# Minibinder substitutions against an AraC family regulator

This site asks a binder to satisfy opposite charges on one mostly helical surface. Lysines and arginines lie among aspartates and neutral polar side chains, and any of these groups that loses its water needs a replacement partner. The target is an AraC family two-component transcriptional regulator from Alcaligenaceae, possibly a single domain of it.

Target sequence: MSYVSPIIHPEESNEQNVLLAIKQHIASGPATLNLDELSQAIGISKKRISSIFRKQLGISATQFLRDERMRRAQRLLVQTSLDIRTIAQTLGYSSSANFSNAFRDYVGMSPSDFRDKAPMASITALQGSTRWSSSDF

Starting binder, 73 residues: MTLDEKIKKILDENGIEPTDREKKYYKKGIALFKEAAKTKDKKDREKLLDEAANVFAKLGAEDIYNEMVKLIQ

Here is the predicted structure of the unmutated complex.
Amino acid sequence: MSYVSPIIHPEESNEQNVLLAIKQHIASGPATLNLDELSQAIGISKKRISSIFRKQLGISATQFLRDERMRRAQRLLVQTSLDIRTIAQTLGYSSSANFSNAFRDYVGMSPSDFRDKAPMASITALQGSTRWSSSDF
Amino acid sequence: MTLDEKIKKILDENGIEPTDREKKYYKKGIALFKEAAKTKDKKDREKLLDEAANVFAKLGAEDIYNEMVKLIQ
Repeated sequence: MSYVSPIIHPEESNEQNVLLAIKQHIASGPATLNLDELSQAIGISKKRISSIFRKQLGISATQFLRDERMRRAQRLLVQTSLDIRTIAQTLGYSSSANFSNAFRDYVGMSPSDFRDKAPMASITALQGSTRWSSSDF
Repeated sequence: MTLDEKIKKILDENGIEPTDREKKYYKKGIALFKEAAKTKDKKDREKLLDEAANVFAKLGAEDIYNEMVKLIQ
């Protein structure tokens, strides 16, 4: 008669509520998005957040947040005239070189090249083609 | 506590459990940082720290690197 799948364990329900809060926080568009900022915003430890991401989503929290920062970088490059240094600072990078290296690793081209080719390269990334998004929760 | 023990504590407090793919990058970044901590020449030390910072940036773990840097200030 009963089936096990509909039974939600209390600890899993609490973790799902935390993920919803994280989704809502990310959607509010905080300027800096890293594990420390998220911990402060949600009110739980960095270790707990990392555990929830691993347990519930099977991914590292740091990788998820990096991917989100790179998606924001793509939006800033397309939607604003901010220079690369300003974008790096806005996203919390202390060095534009480190930002550009991370961006190239994620996107496959430099931020400057991405901006120059934005009508061709950015359409897929901007139209919801993401590895991780709030809809994955 | 030794430097190794302090680094392990930072990783533990952040809940870092690297995937198999991430493990070699964490090892590389930590090795660069530890070499920098033992390097007396200021220019060589800063170069090693920059290389370590780049590895942690690619991991999305800049916060971890920043906590580590405080250990040697």

All structures and binding effects here are computed, not measured. Each round modifies the parent, meaning the best design so far, and substitutions always refer to the binder.

## Round 1: p.Glu22Gln and p.Lys58Ala

Carrying p.Glu22Gln and p.Lys58Ala, the binder forms a far weaker predicted interaction than the parent. In the parent, Glu22 on helix 2 hydrogen-bonds to target Ser60, and the backbone of Lys58 on helix 3 bonds to target Arg66. The variant cannot be placed reliably, and neither substitution can be blamed alone.

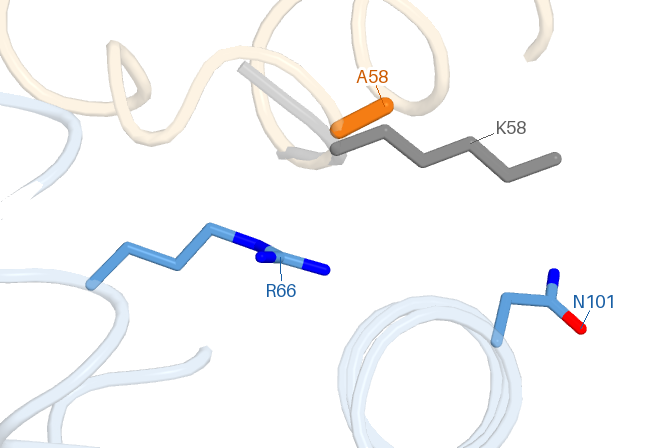
Close-up of p.Lys58Ala laid onto the parent's pose, with the old side chain gray, the new one orange, and target Arg66 and Asn101 blue. Only one of the repeated predictions is pictured each time, with dashes for its possible hydrogen bonds; only those that persist from model to model count as bonds in the text.

## Round 2: p.Asn54His

The binder with p.Asn54His is expected to bind less avidly than the parent. Its original Asn54, on helix 3, hydrogen-bonds to target Asn101. A bulkier ring may fit that partner poorly, though the variant's placement is too uncertain to tell.

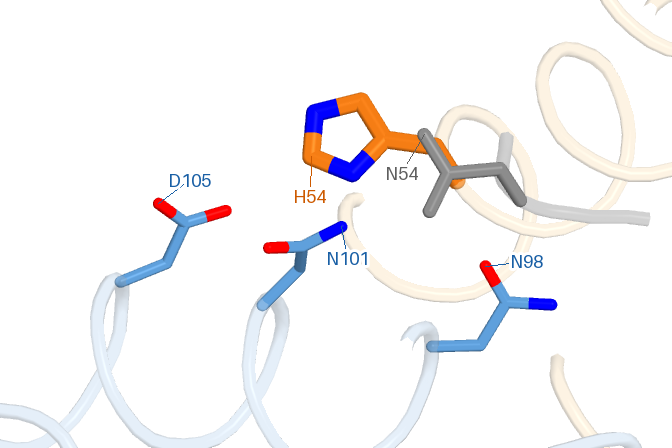
Close-up of p.Asn54His with target Asn98, Asn101 and Asp105.

## Round 3: p.Glu17Trp and p.Glu22Ser

Together, p.Glu17Trp and p.Glu22Ser sharply reduce predicted affinity. The parent's loop residue Glu17 bonds through its backbone to target Arg54, while its Glu22 engages target Ser60. No dependable binding mode emerges. Removing two acids facing a largely basic site may contribute.

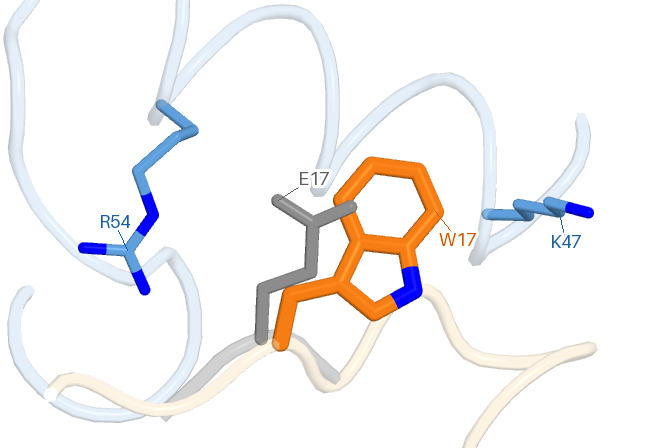
Close-up of p.Glu17Trp laid onto the parent's pose, with target Lys47 and Arg54.

## Round 4: p.Glu62Arg

p.Glu62Arg is worth a look because it greatly impairs modelled binding. Binder Glu62, on helix 4, forms a salt bridge with target Arg69. The variant has no clear placement, plausibly because a long, positive side chain now faces another arginine.

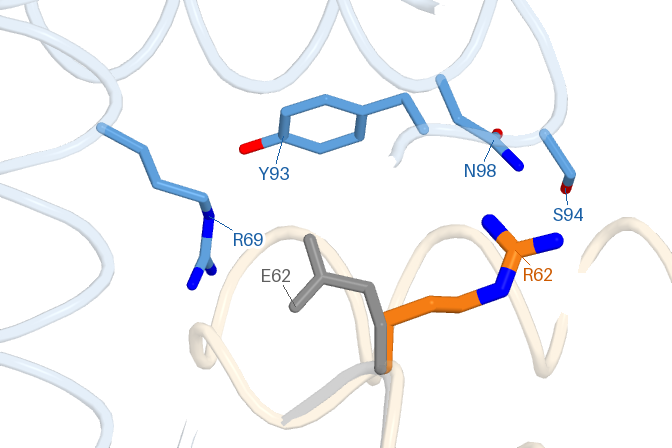
Close-up of p.Glu62Arg laid onto the parent's pose, with target Arg69, Tyr93, Ser94 and Asn98.

## Round 5: p.Glu22Asn and p.Asp63Phe

If p.Glu22Asn and p.Asp63Phe are introduced, the predicted verdict is severe impairment. Binder Asp63, on helix 4, rests against target Asn34 and hydrogen-bonds to the backbone of target Leu35 and Asp36. Phenylalanine cannot make those bonds, and the shorter Asn22 may miss target Ser60. Both ideas remain inferences without a trustworthy complex.

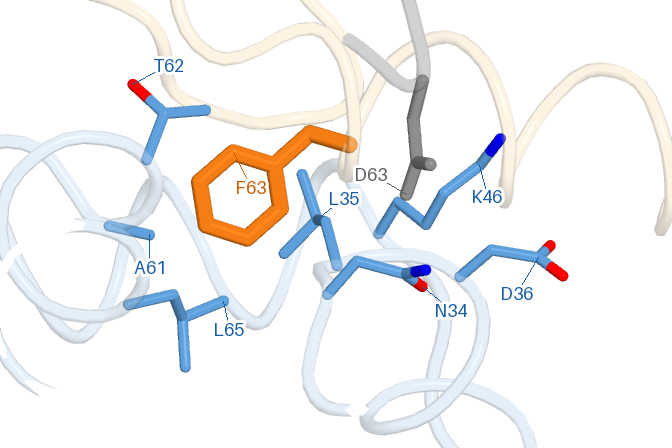
Close-up of p.Asp63Phe laid onto the parent's pose, with target residues including Asn34, Leu35 and Asp36.

## Round 6: p.Lys58Gln and p.Asp63His

The picture for p.Lys58Gln with p.Asp63His is simple: predicted binding is much worse. The binder's position becomes uncertain. Histidine may be a poor stand-in for aspartate against the backbone of target Leu35 and Asp36, but the change beside target Arg66 could also matter.

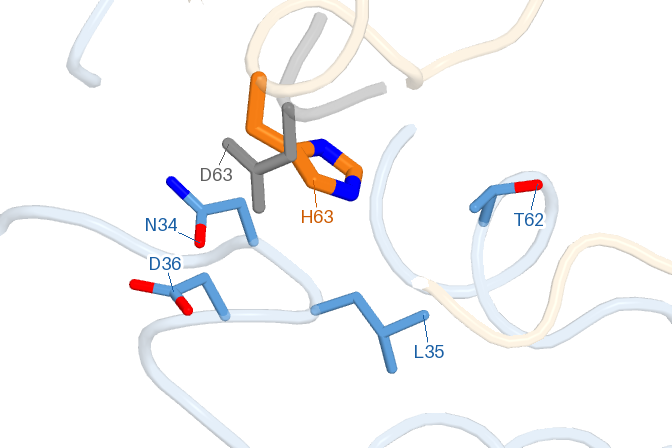
Close-up of p.Asp63His with target Asn34, Leu35, Asp36 and Thr62.

## Round 7: p.Tyr25Arg

Carrying p.Tyr25Arg, the binder forms a far stronger predicted interaction than the parent, which is still the starting design. Binder Tyr25, on helix 2, has no lasting target contact. Arginine makes a salt bridge with target Asp105, apparently outweighing the nearby positive charge of target Arg66.

Binder Lys58 also settles against target Asn101, and binder Glu62 trades its bridge with target Arg69 for a hydrogen bond to target Ser94, so that bridge seems dispensable. This variant becomes the parent.

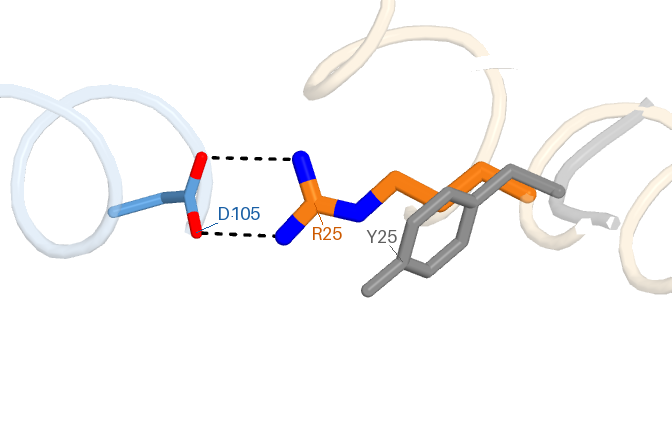
Close-up of p.Tyr25Arg with target Asp105.

## Round 8: p.Asn54Lys and p.Gly60Leu

The binder with p.Asn54Lys and p.Gly60Leu is expected to bind far less avidly. In the parent, Asn54 bonds to and lies against target Asn101, and the backbone of loop residue Gly60 bonds to target Arg69. The variant finds no convincing fit, perhaps because of added bulk at either position.

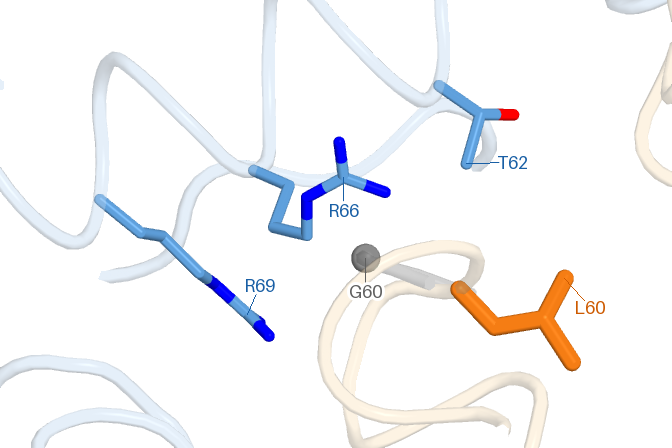
Close-up of p.Gly60Leu with target Thr62, Arg66 and Arg69.

## Round 9: p.Lys27Ala and p.Lys58Met

Together, p.Lys27Ala and p.Lys58Met enhance predicted affinity. Binder position 27, on helix 2, has no persistent target contact before or after. Met58 keeps the backbone bond to target Arg66 and the packing against target Asp105, though not against target Asn101. Binder Leu59 gains a backbone bond to target Thr62.

Methionine may offer lysine's reach without its charge near target Arg66, but neither substitution is tested alone. Both carry forward.

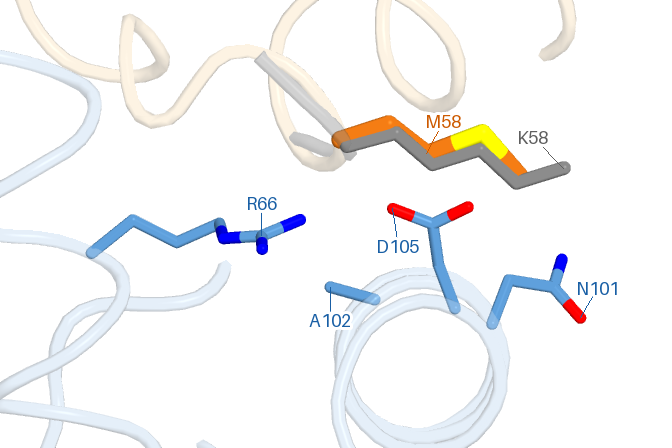
Close-up of p.Lys58Met with target Arg66, Asn101, Ala102 and Asp105.

## Round 10: p.Met58Glu

p.Met58Glu merits a look because it greatly impairs computed binding. Unlike methionine, glutamate only grazes target Arg66 and Asp105, and binder Arg25 loses its salt bridge. The new acid probably repels target Asp105 or competes with it for that arginine.

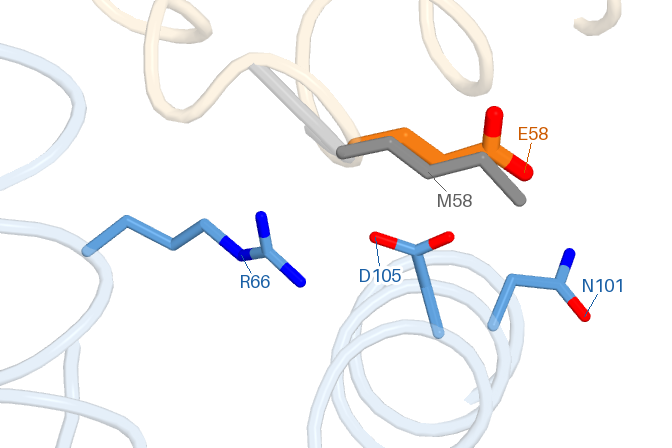
Close-up of p.Met58Glu with target Arg66, Asn101 and Asp105.

## Round 11: p.Glu22Tyr

If p.Glu22Tyr is introduced, the prediction is a large loss of binding. The hydrogen bond to target Ser60 gives way to packing against target Gln63. Binder Asn14 and Leu59 lose backbone bonds to target Ser50 and Thr62, while binder Asp63 stops packing against target Asn34 and nears the like-charged target Asp36.

Binder Asp12 and Gly60 gain contacts with target Lys47 and Arg69, respectively, but these evidently do not compensate. The ring may shift the whole interface.

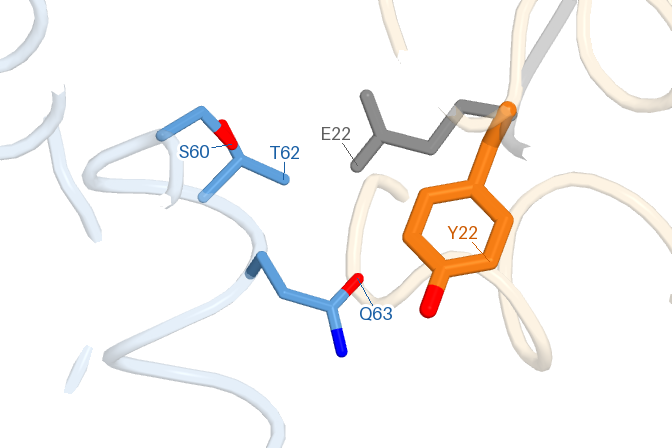
Close-up of p.Glu22Tyr with target Ser60, Thr62 and Gln63.

## Round 12: p.Ala53Gly and p.Asn54Ser

For p.Ala53Gly with p.Asn54Ser, it comes down to this: predicted binding is about the same. On binder helix 3, position 53 only brushes target Asn98 either way, and Ser54 retains the hydrogen bond to target Asn101 without asparagine's packing. The parent stays.

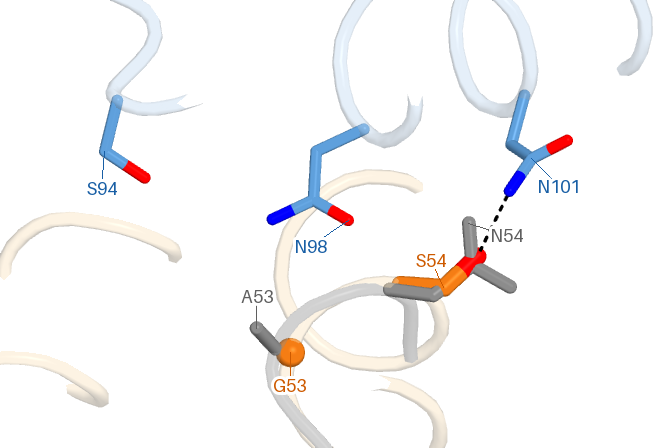
Close-up of p.Asn54Ser and p.Ala53Gly with target Ser94, Asn98 and Asn101.

## Round 13: p.Gly60Gln and p.Glu67Trp

Carrying p.Gly60Gln and p.Glu67Trp, the binder forms a far weaker modelled interaction. The parent's Gly60 skims target Thr62, Arg66 and Arg69, and its Glu67 on helix 4 forms a salt bridge with target Lys46. The variant's orientation is unresolved. Loop crowding, the missing acid or both could be responsible.

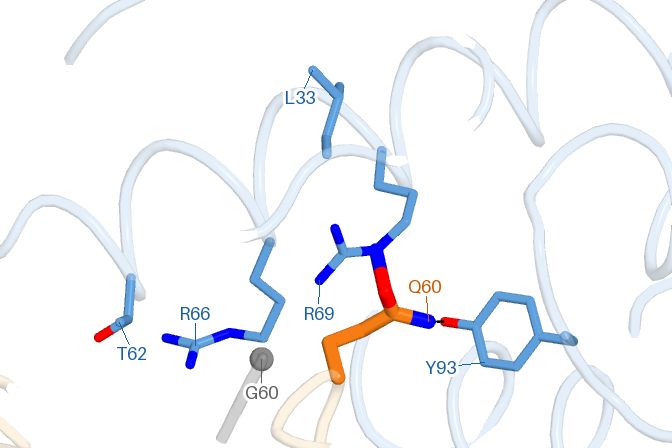
Close-up of p.Gly60Gln with target residues including Thr62, Arg66 and Arg69.

## Round 14: p.Lys9Ala and p.Asn54Ser

The binder with p.Lys9Ala and p.Asn54Ser is expected to bind about as avidly as the parent. Neither lysine nor alanine at binder position 9, on helix 1, steadily engages the target, and serine again bonds to target Asn101. Neither substitution is kept.

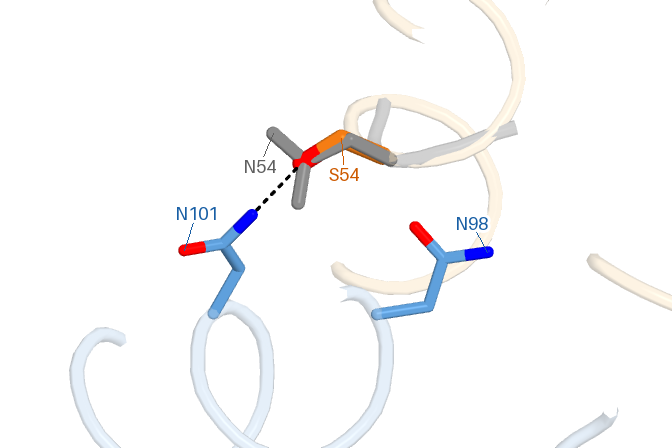
Close-up of p.Asn54Ser with target Asn98 and Asn101.

## Round 15: p.Asn54Ser

Alone, p.Asn54Ser is roughly neutral for predicted affinity. The hydrogen bond to target Asn101 survives while the packing goes, suggesting that a small polar side chain suffices. The parent retains asparagine.

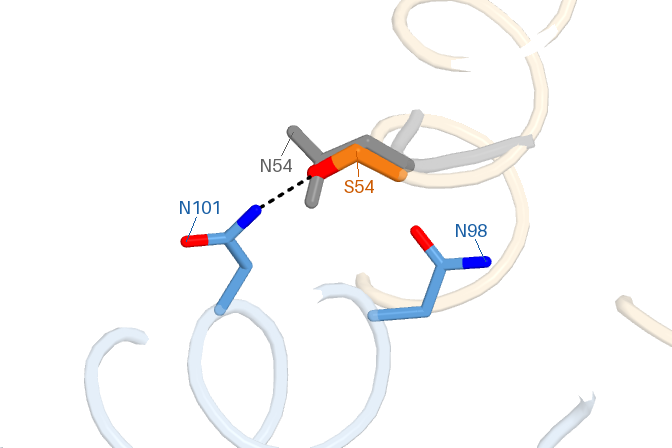
Close-up of p.Asn54Ser with target Asn98 and Asn101.

## Round 16: p.Arg25Glu

p.Arg25Glu deserves a look because it impairs predicted binding. Glutamate loses the bridge to target Asp105 and finds no stable partner, even in target Arg66.

Contacts also rearrange elsewhere. Binder Asn14 loses its packing against target Lys46 and its backbone bond to target Ser50, and binder Glu17 loses a salt bridge with target Arg54. New contacts from binder Gly15, Glu17 and Pro18 to target Ser50 or Arg54 appear insufficient, and the parent stays.

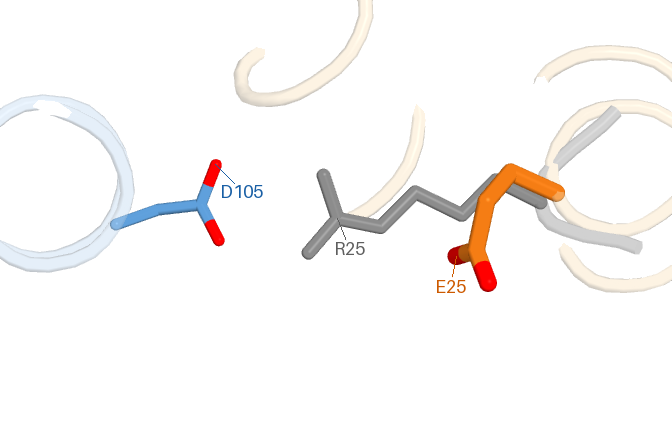
Close-up of p.Arg25Glu with target Asp105.

## The design with p.Tyr25Arg, p.Lys27Ala and p.Lys58Met

The best design comes from round 9. It has a confidently modelled interface and is predicted to bind far better than the start.

Final sequence: MTLDEKIKKILDENGIEPTDREKKRYAKGIALFKEAAKTKDKKDREKLLDEAANVFAMLGAEDIYNEMVKLIQ

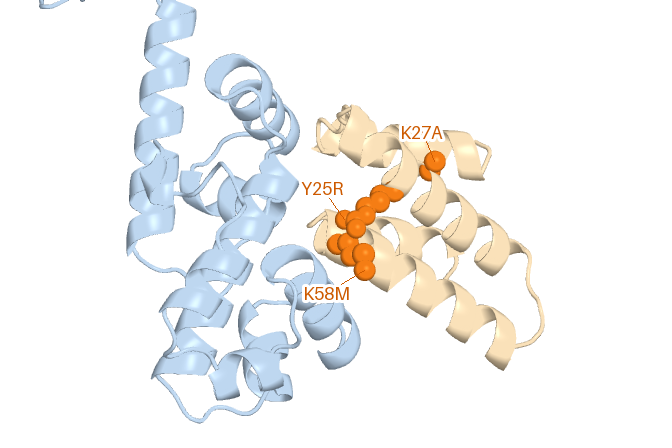
The whole final complex, with the target pale blue, the binder pale orange and side chains that differ from the start as orange spheres.

## What this target wants

The predictions favor arginine at binder position 25, paired with target Asp105, and a long, uncharged side chain at 58 packed against that same aspartate. Methionine's advantage there is seen only alongside p.Lys27Ala.

They also favor keeping the binder's acids: Glu22 for target Ser60, Asp63 for the backbone of target Leu35 and Asp36, and Asp12, Glu17 and Glu67 for target Lys47, Arg54 and Lys46, respectively. Of these, only Glu22 is tested alone. Binder position 54 suits a small hydrogen-bonding partner for target Asn101, either asparagine or serine. In the final model, binder Asn14 also holds target Lys46 and Ser50, and binder Ala57 and Glu62 lie against target Tyr93.

On the binder, the predictions disfavor glutamate at 25 or 58, arginine at 62, tyrosine at 22 and histidine at 54. Enlarging Gly60 or putting a ring at 63 also looks risky, although that evidence comes only from paired substitutions.